Side-chain changes in a minibinder against a DUF11 domain-containing protein

The starting design is a 72-residue minibinder with three helices, modelled against a DUF11 domain-containing protein from Actinomycetes.

Target sequence: MRSQRFRRLGLSATLALAAGLTCMAQPASAAPAAPMTVTVDKATAKPGDTVTVTLTFTNDQTTNTQFVYQSIQPTWNTSQDPALKYAFKSCTGDTVQCDVANQSGTLRYHVPVLPGATRTAKLTYQIAPDSACGPSRKIELYSYLYYEYQGGQAKKDGVFQTSTDIACATPAPAAAHK

Starting binder sequence: MTEREEVIARFREFYRRVTGGEVPLQEAIEIARQLVAEFEAIPEEEEVDYEFDKYKFMAVGFLAHLERAARQ

Modelled complex:
Amino acid sequence: MRSQRFRRLGLSATLALAAGLTCMAQPASAAPAAPMTVTVDKATAKPGDTVTVTLTFTNDQTTNTQFVYQSIQPTWNTSQDPALKYAFKSCTGDTVQCDVANQSGTLRYHVPVLPGATRTAKLTYQIAPDSACGPSRKIELYSYLYYEYQGGQAKKDGVFQTSTDIACATPAPAAAHK
Amino acid sequence: MTEREEVIARFREFYRRVTGGEVPLQEAIEIARQLVAEFEAIPEEEEVDYEFDKYKFMAVGFLAHLERAARQ
């Protein structure tokens, strides 16, 4: 008994039997909302622009969630292009902590989150004025979600259905050089 | 430097190398697996250590992403 009071609210939850089993058993109920959404305010941006990323968590379980962590970070493909220059600048929302690093954001939502309730966070990143741009250049982000509820734990991950293409700005007339 | 600070520092350097394009995917997966195992082996403290938890869960999520990328 004493060892449990020193945990982050005691949810080591290694015994959460698969929440996936219960998902297969409920075809007649209203389908639970997807537990995570990720959207961007711009499908196309230019070097120098700011992009807003909106994250949501919806509690898709039948009990309260007591811990909810979510991150945002580049996909493998985006991370393999070091000429894409951008940085996260802000993180706000229904959060107890919302932090940015250069190319990532991490947060924890306010808890408890009642079944079916949604928490929202917004992050911004800015594309450097000297970032690479043009065809096939995009910032594609990956999100990881981990949450604990009474009776178990769950995780979700995924790439955005949308990403932000980085188009070149209209070039200013350059002095001719040879 | 504490054990927690050491694993965080190693994860941050690993992440920097990956986002700099310096690490092949299969090597990144192996390193991330090792780092996650090290994060998970460090006992929880009496008070919540937000900085440690941030990097621990970031490492877990990053490993999941790398493994997904390898299956595609």

Helix 3 supplies most of the contacts. Its Y50 rests against target Q97 and R108, its K54 against target T106, and its F57 against the aromatic rings of target F67, Y69 and Y146. Binder H65 meets target T75, W76 and Y142, while binder D53 and R68 form salt bridges with target R8 and D157. All three helices approach target W76, which also touches binder V18, L25, A28 and L66.

All structures and binding outcomes here are computed predictions, with no experimental measurements behind them. Each design is made from the running best and compared with it, beginning with the starting design.

1. What does G61I do in binder helix 3? Predicted binding is greatly reduced. Binder G61 lies just within reach of target Y142 and Y144, and with isoleucine there the binder cannot be placed reliably. Glycine has only a hydrogen for a side chain, so it probably lets the helix approach these rings more closely than a branched residue can.

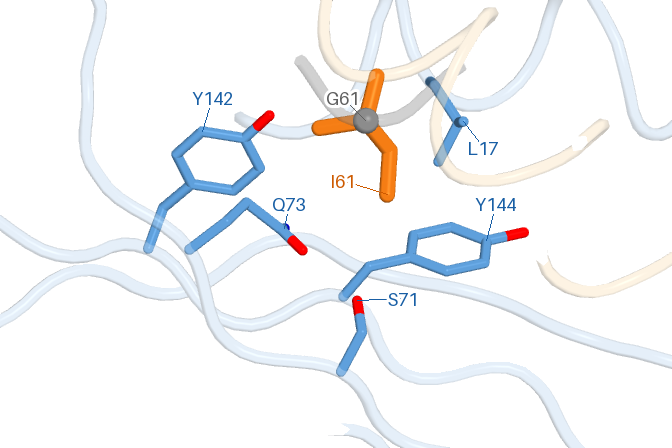
G61I, with the old binder residue in gray, the new one in orange, and target residues including Q73, Y142 and Y144 in blue. Dashes in these pictures mark polar contacts in a single prediction; the text goes by what most predictions agree on, which may be fewer bonds.

2. How does F57L, also in helix 3, fare? The design is far inferior by the score. Binder F57 lies against target F67, Y69 and Y146, whereas the leucine variant has no dependable binding position. Leucine is hydrophobic but lacks a broad, flat face, which suggests that this aromatic patch needs a ring as its partner.

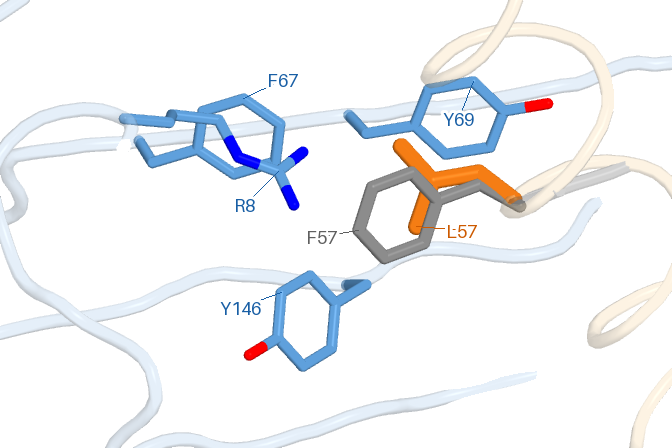
F57L, overlaid on the earlier pose, with target F67, Y69 and Y146.

3. What follows from Y15F in binder helix 1? The change is predicted to be very harmful. The tyrosine only grazes target Q73, P74, Q103 and S104, yet removing its hydroxyl leaves the binder's placement uncertain. These mostly polar neighbours may favor a group that can hydrogen bond, though such light contact does not explain so large an effect.

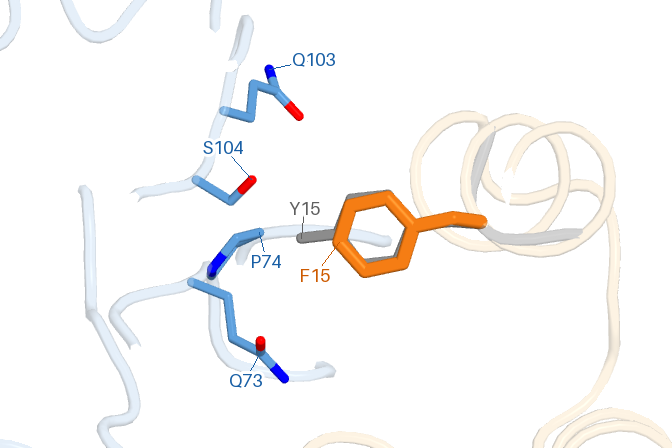
Y15F, overlaid on the earlier pose, near target Q73, P74, Q103 and S104.

4. How does L25I in binder helix 2 compare? It is far inferior by the score. Leucine rests against target W76, and the isoleucine variant yields no trustworthy model of the complex. The two residues are the same size, but isoleucine branches nearer the backbone, so shape probably matters against the tryptophan ring.

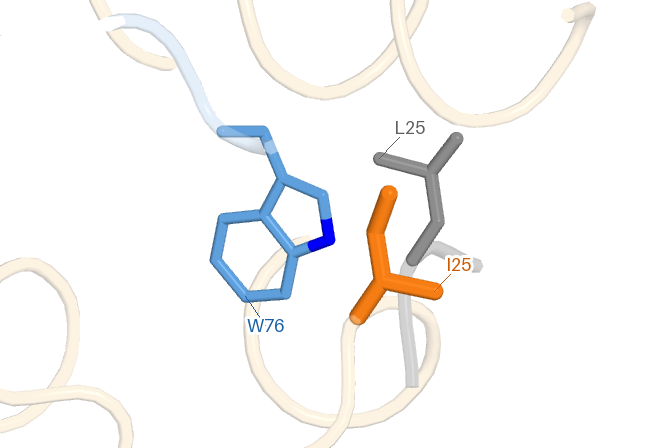
L25I beside target W76.

5. What happens with L25F at the same position? Predicted binding is sharply reduced. Where leucine meets target W76, phenylalanine gives no settled arrangement. Two aromatic rings can stack when space and angle allow, but this larger, stiffer side chain may not fit where leucine does.

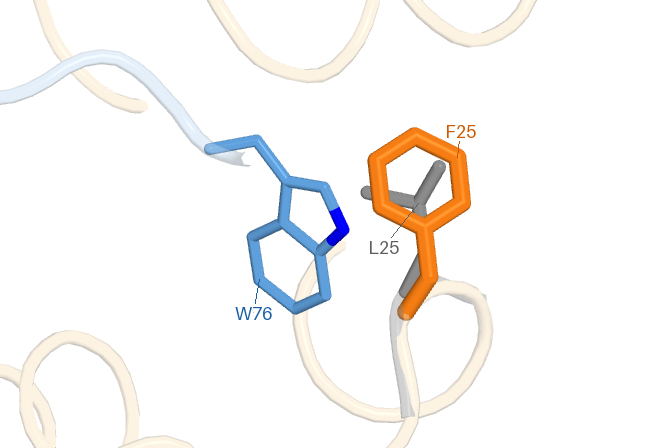
L25F, superimposed on the earlier pose, with target W76.

6. What is the effect of L25M? It is predicted to be very harmful. Methionine is flexible and hydrophobic, but when it replaces the leucine against target W76, the binder cannot be positioned with confidence. Together with isoleucine and phenylalanine, it points to a preference for leucine's particular shape. The starting design remains the running best.

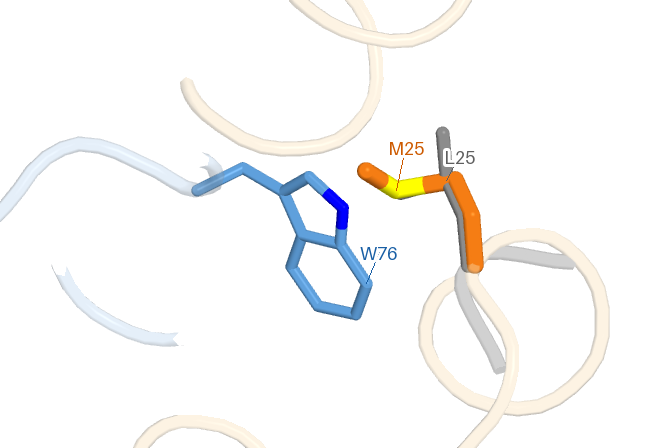
L25M, overlaid on the earlier pose, next to target W76.

7. What does P24G do in the loop before binder helix 2? Predicted binding is greatly improved. Proline and glycine both make only glancing contact with target W76, but elsewhere binder Y15 gains a hydrogen bond to target Q73. Proline restricts the backbone and glycine frees it, so the loop may now let the helices settle more favorably. P24G is carried forward in the new running best.

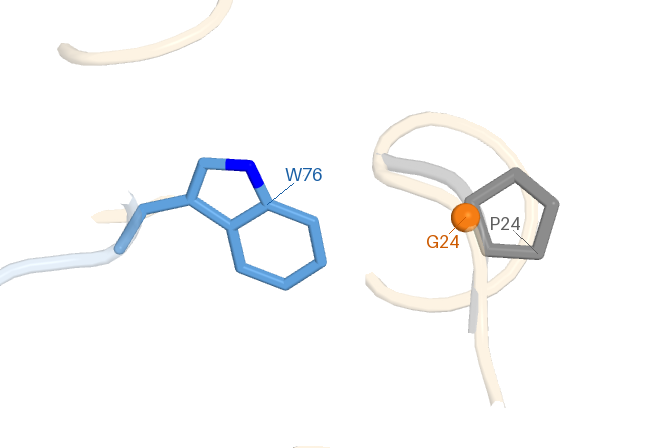
P24G near target W76.

8. How does F57W in helix 3 perform on this background? The design is inferior by the score. Tryptophan keeps phenylalanine's contacts with target F67, Y69 and Y146, but binder H65, farther along the helix, no longer rests against target W76. The patch seems to accept the larger ring at some cost to the fit elsewhere.

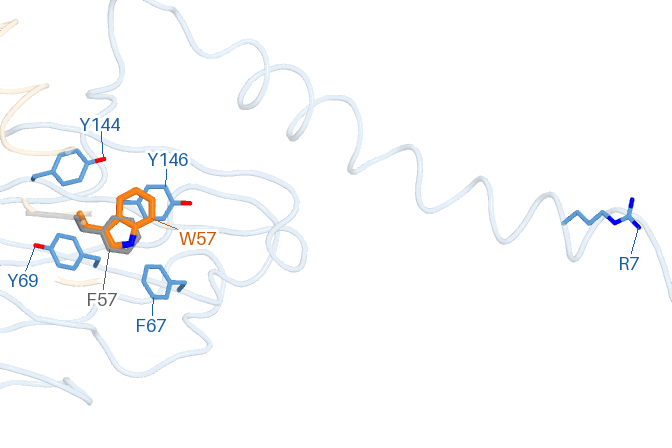
F57W among target F67, Y69, Y144 and Y146.

9. What comes of G61M in helix 3? Predicted binding is strongly reduced. Glycine brushes target Y142 and Y144, while the methionine variant has no reliable placement. Methionine is unbranched, unlike isoleucine, so the difficulty they share is probably added bulk.

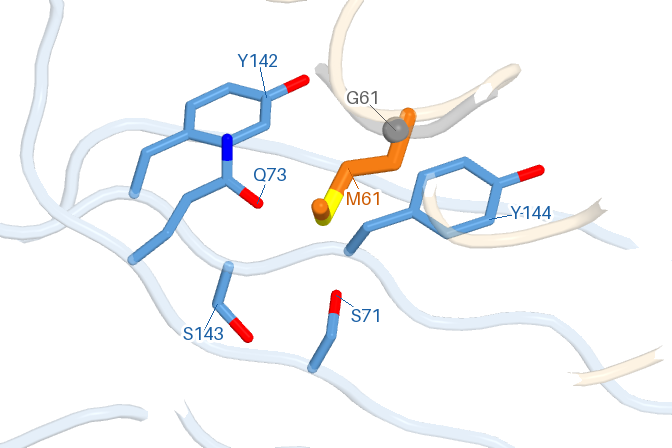
G61M with target S71, Q73, Y142 and Y144.

10. How does L25F fare with glycine now next to it in the binder? It is far inferior by the score. Replacing the leucine that lies against target W76 again leaves the complex poorly defined. Whatever freedom P24G gives the loop, it does not appear to make room for phenylalanine.

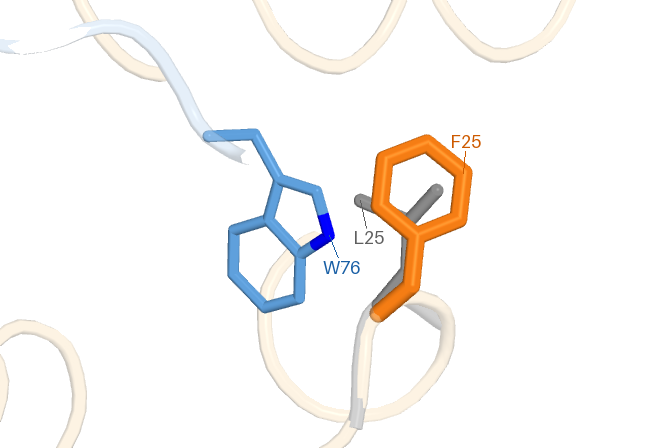
L25F, laid over the earlier pose, beside target W76.

11. What does V18N do in binder helix 1? The change is predicted to be very harmful. Valine touches target W76, and its backbone forms a hydrogen bond with target Q80. With asparagine, no convincing arrangement emerges. A short, polar amide is probably a poor substitute for valine's nonpolar surface here.

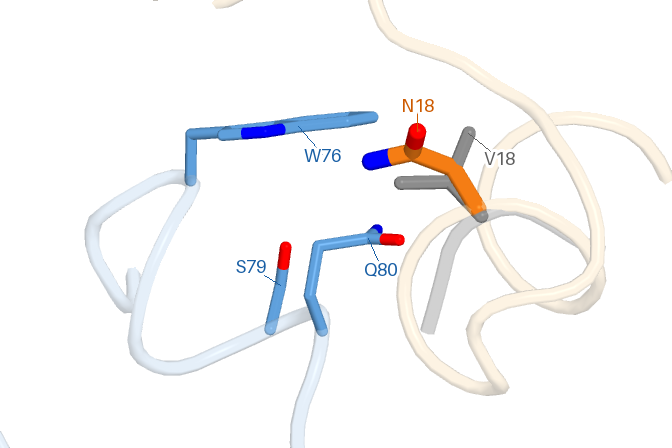
V18N, overlaid on the earlier pose, with target W76, S79 and Q80.

12. What is the effect of A69T near the end of binder helix 3? Predicted binding is improved. Threonine lies against target W76, as alanine does, but the binder shifts on the target. Binder F57 gains contact with target Y144, while binder H65 loses its packing against target W76. The larger side chain may nudge the helix into a better overall fit with the aromatic patch. The running best now carries P24G/A69T.

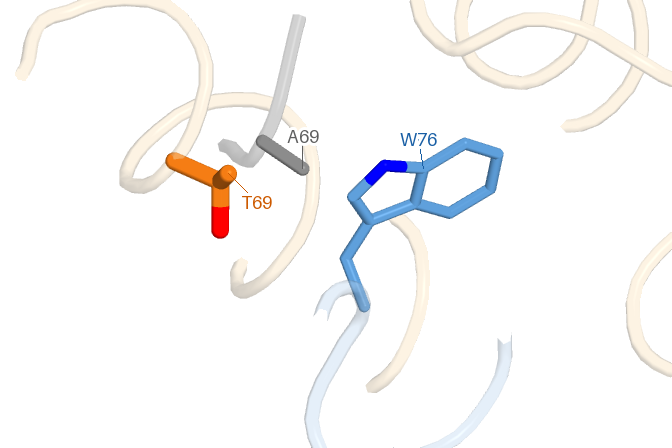
A69T beside target W76.

13. How does G61M behave with A69T in place? The design is far inferior by the score. Glycine's light touch on target Y142 and Y144 gives way to methionine lying against Y144, but the binder moves and its V60 loses contact with that same ring. Methionine seems to win its contact by displacing a neighbour, so a new contact need not be a net gain.

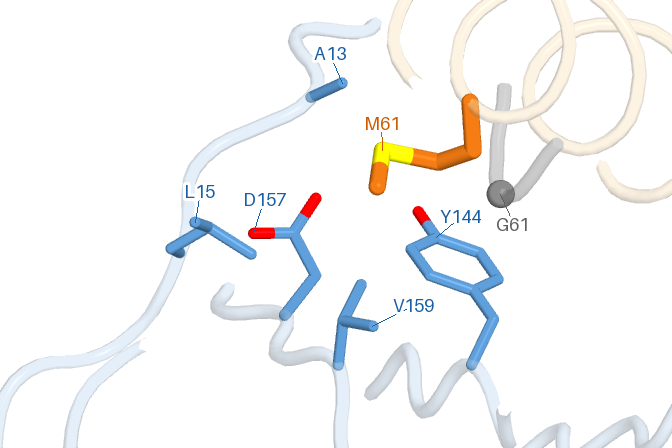
G61M with target residues including Y144, D157 and V159.

14. What happens with F57Y in helix 3? Predicted binding is essentially unchanged. Tyrosine keeps the contacts with target F67, Y69 and Y146, gives up the one with Y144, and adds a hydrogen bond to target R2. The gain and loss may offset each other, with the shared six-membered ring doing most of the work. The running best keeps phenylalanine.

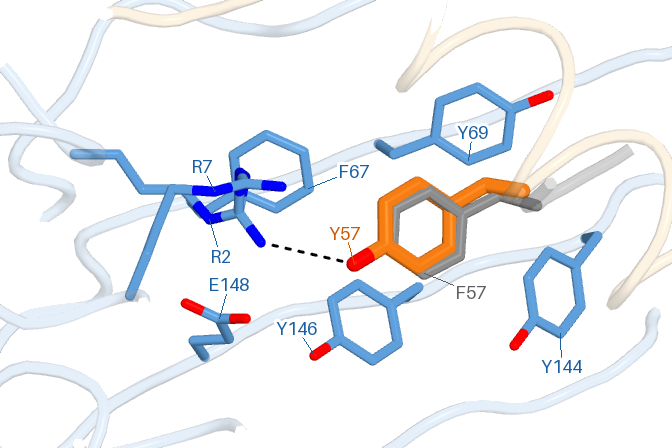
F57Y with target R2, F67, Y69, Y144 and Y146.

15. How does G61L in helix 3 compare? It is predicted to be very harmful. Glycine sits at the edge of target Y142 and Y144, and leucine leaves the binder without a credible position. Leucine normally suits a helix better than glycine does, but here, as with isoleucine and methionine, lack of room probably outweighs that advantage.

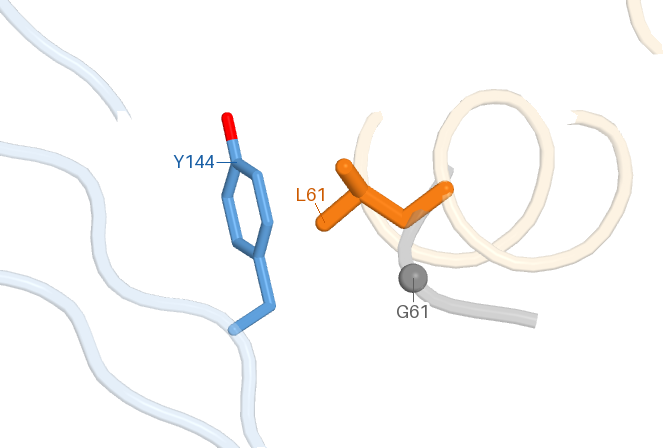
G61L next to target Y144.

16. What follows from V18R in helix 1? The change is predicted to be harmless, with no clear gain. Arginine rests against target S79 in place of valine's contact with W76, and the backbone hydrogen bond to target Q80 persists. Binder F62 now meets target W76, while binder F57 loses target Y144. Arginine's long carbon stem may offer packing that asparagine cannot, while holding its charge farther out. Valine stays in the running best.

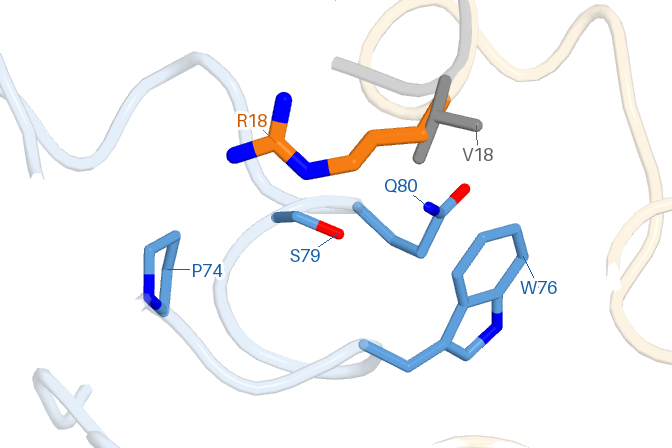
V18R with target P74, W76, S79 and Q80.

17. What does G24F do in the binder loop? Predicted binding is greatly reduced. Glycine only skims target W76, and with phenylalanine the binder's position becomes uncertain. Since glycine also outperforms proline here, this position probably benefits from small size or backbone freedom more than from extra hydrophobic surface.

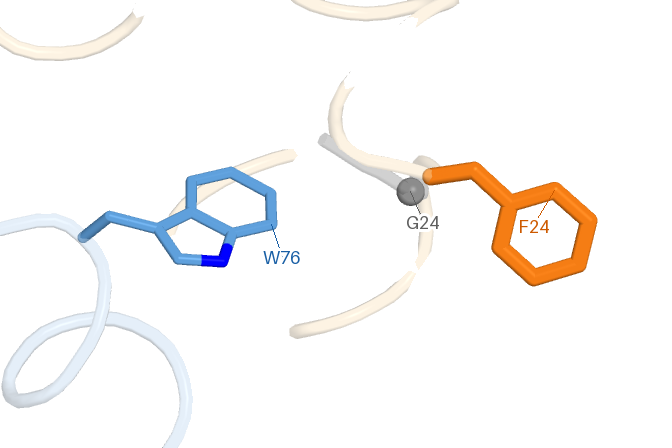
G24F, superimposed on the earlier pose, near target W76.

18. How does V23L, in the same loop, fare? It is about level with the running best by the score. Valine and leucine both make only marginal contact with target W76 and Q80, which may be why either serves. Binder F57 loses its contact with target Y144 at no evident cost. The change is not carried forward.

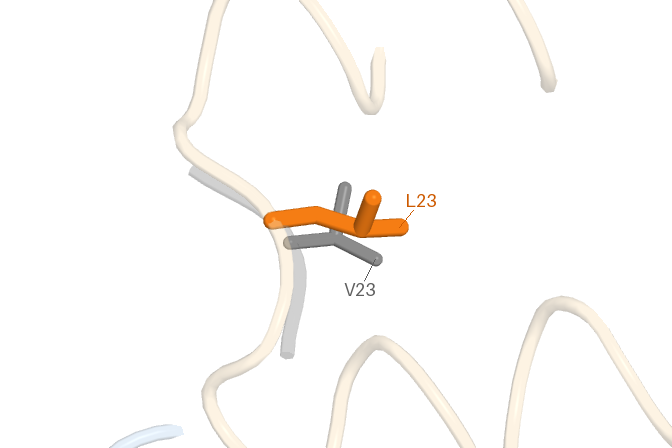
V23L, with no target residue near enough to be drawn.

The best design overall is P24G/A69T. It is far superior to the starting design by the score, and its interface is predicted with confidence.

Final binder sequence: MTEREEVIARFREFYRRVTGGEVGLQEAIEIARQLVAEFEAIPEEEEVDYEFDKYKFMAVGFLAHLERTARQ

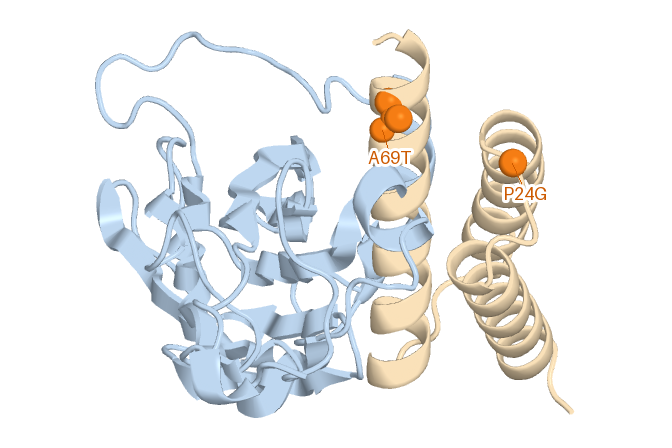
The whole final complex, with the target in pale blue, the binder in pale orange and the P24G/A69T changes as orange spheres.

The predictions favor a binder that covers two aromatic features of this target. One is W76, surrounded by binder V18, L25, A28, L66 and T69. Binder position 25 favors leucine over isoleucine, phenylalanine and methionine, and position 69 favors threonine over alanine. Position 18 accepts valine or arginine, both with a backbone hydrogen bond to target Q80.

The other feature is the patch of target F67, Y69, Y144 and Y146. It favors phenylalanine or tyrosine at binder position 57, with tryptophan inferior and leucine far inferior by the score. Binder Y50, K54, V60 and H65 extend the modelled interface along helix 3, with H65 hydrogen bonding to the backbone of target W76. Alternatives to these four, and to binder A28 and L66, are untested.

Binder positions with little direct contact matter too. The predictions favor glycine at 24 in the loop, glycine at 61 beside the target's tyrosines, and tyrosine with its hydroxyl at 15, while 23 takes either valine or leucine. They argue against bulky side chains at 61, proline or phenylalanine at 24, asparagine at 18, and assuming that one hydrophobic residue can stand in for another at 25 or 57.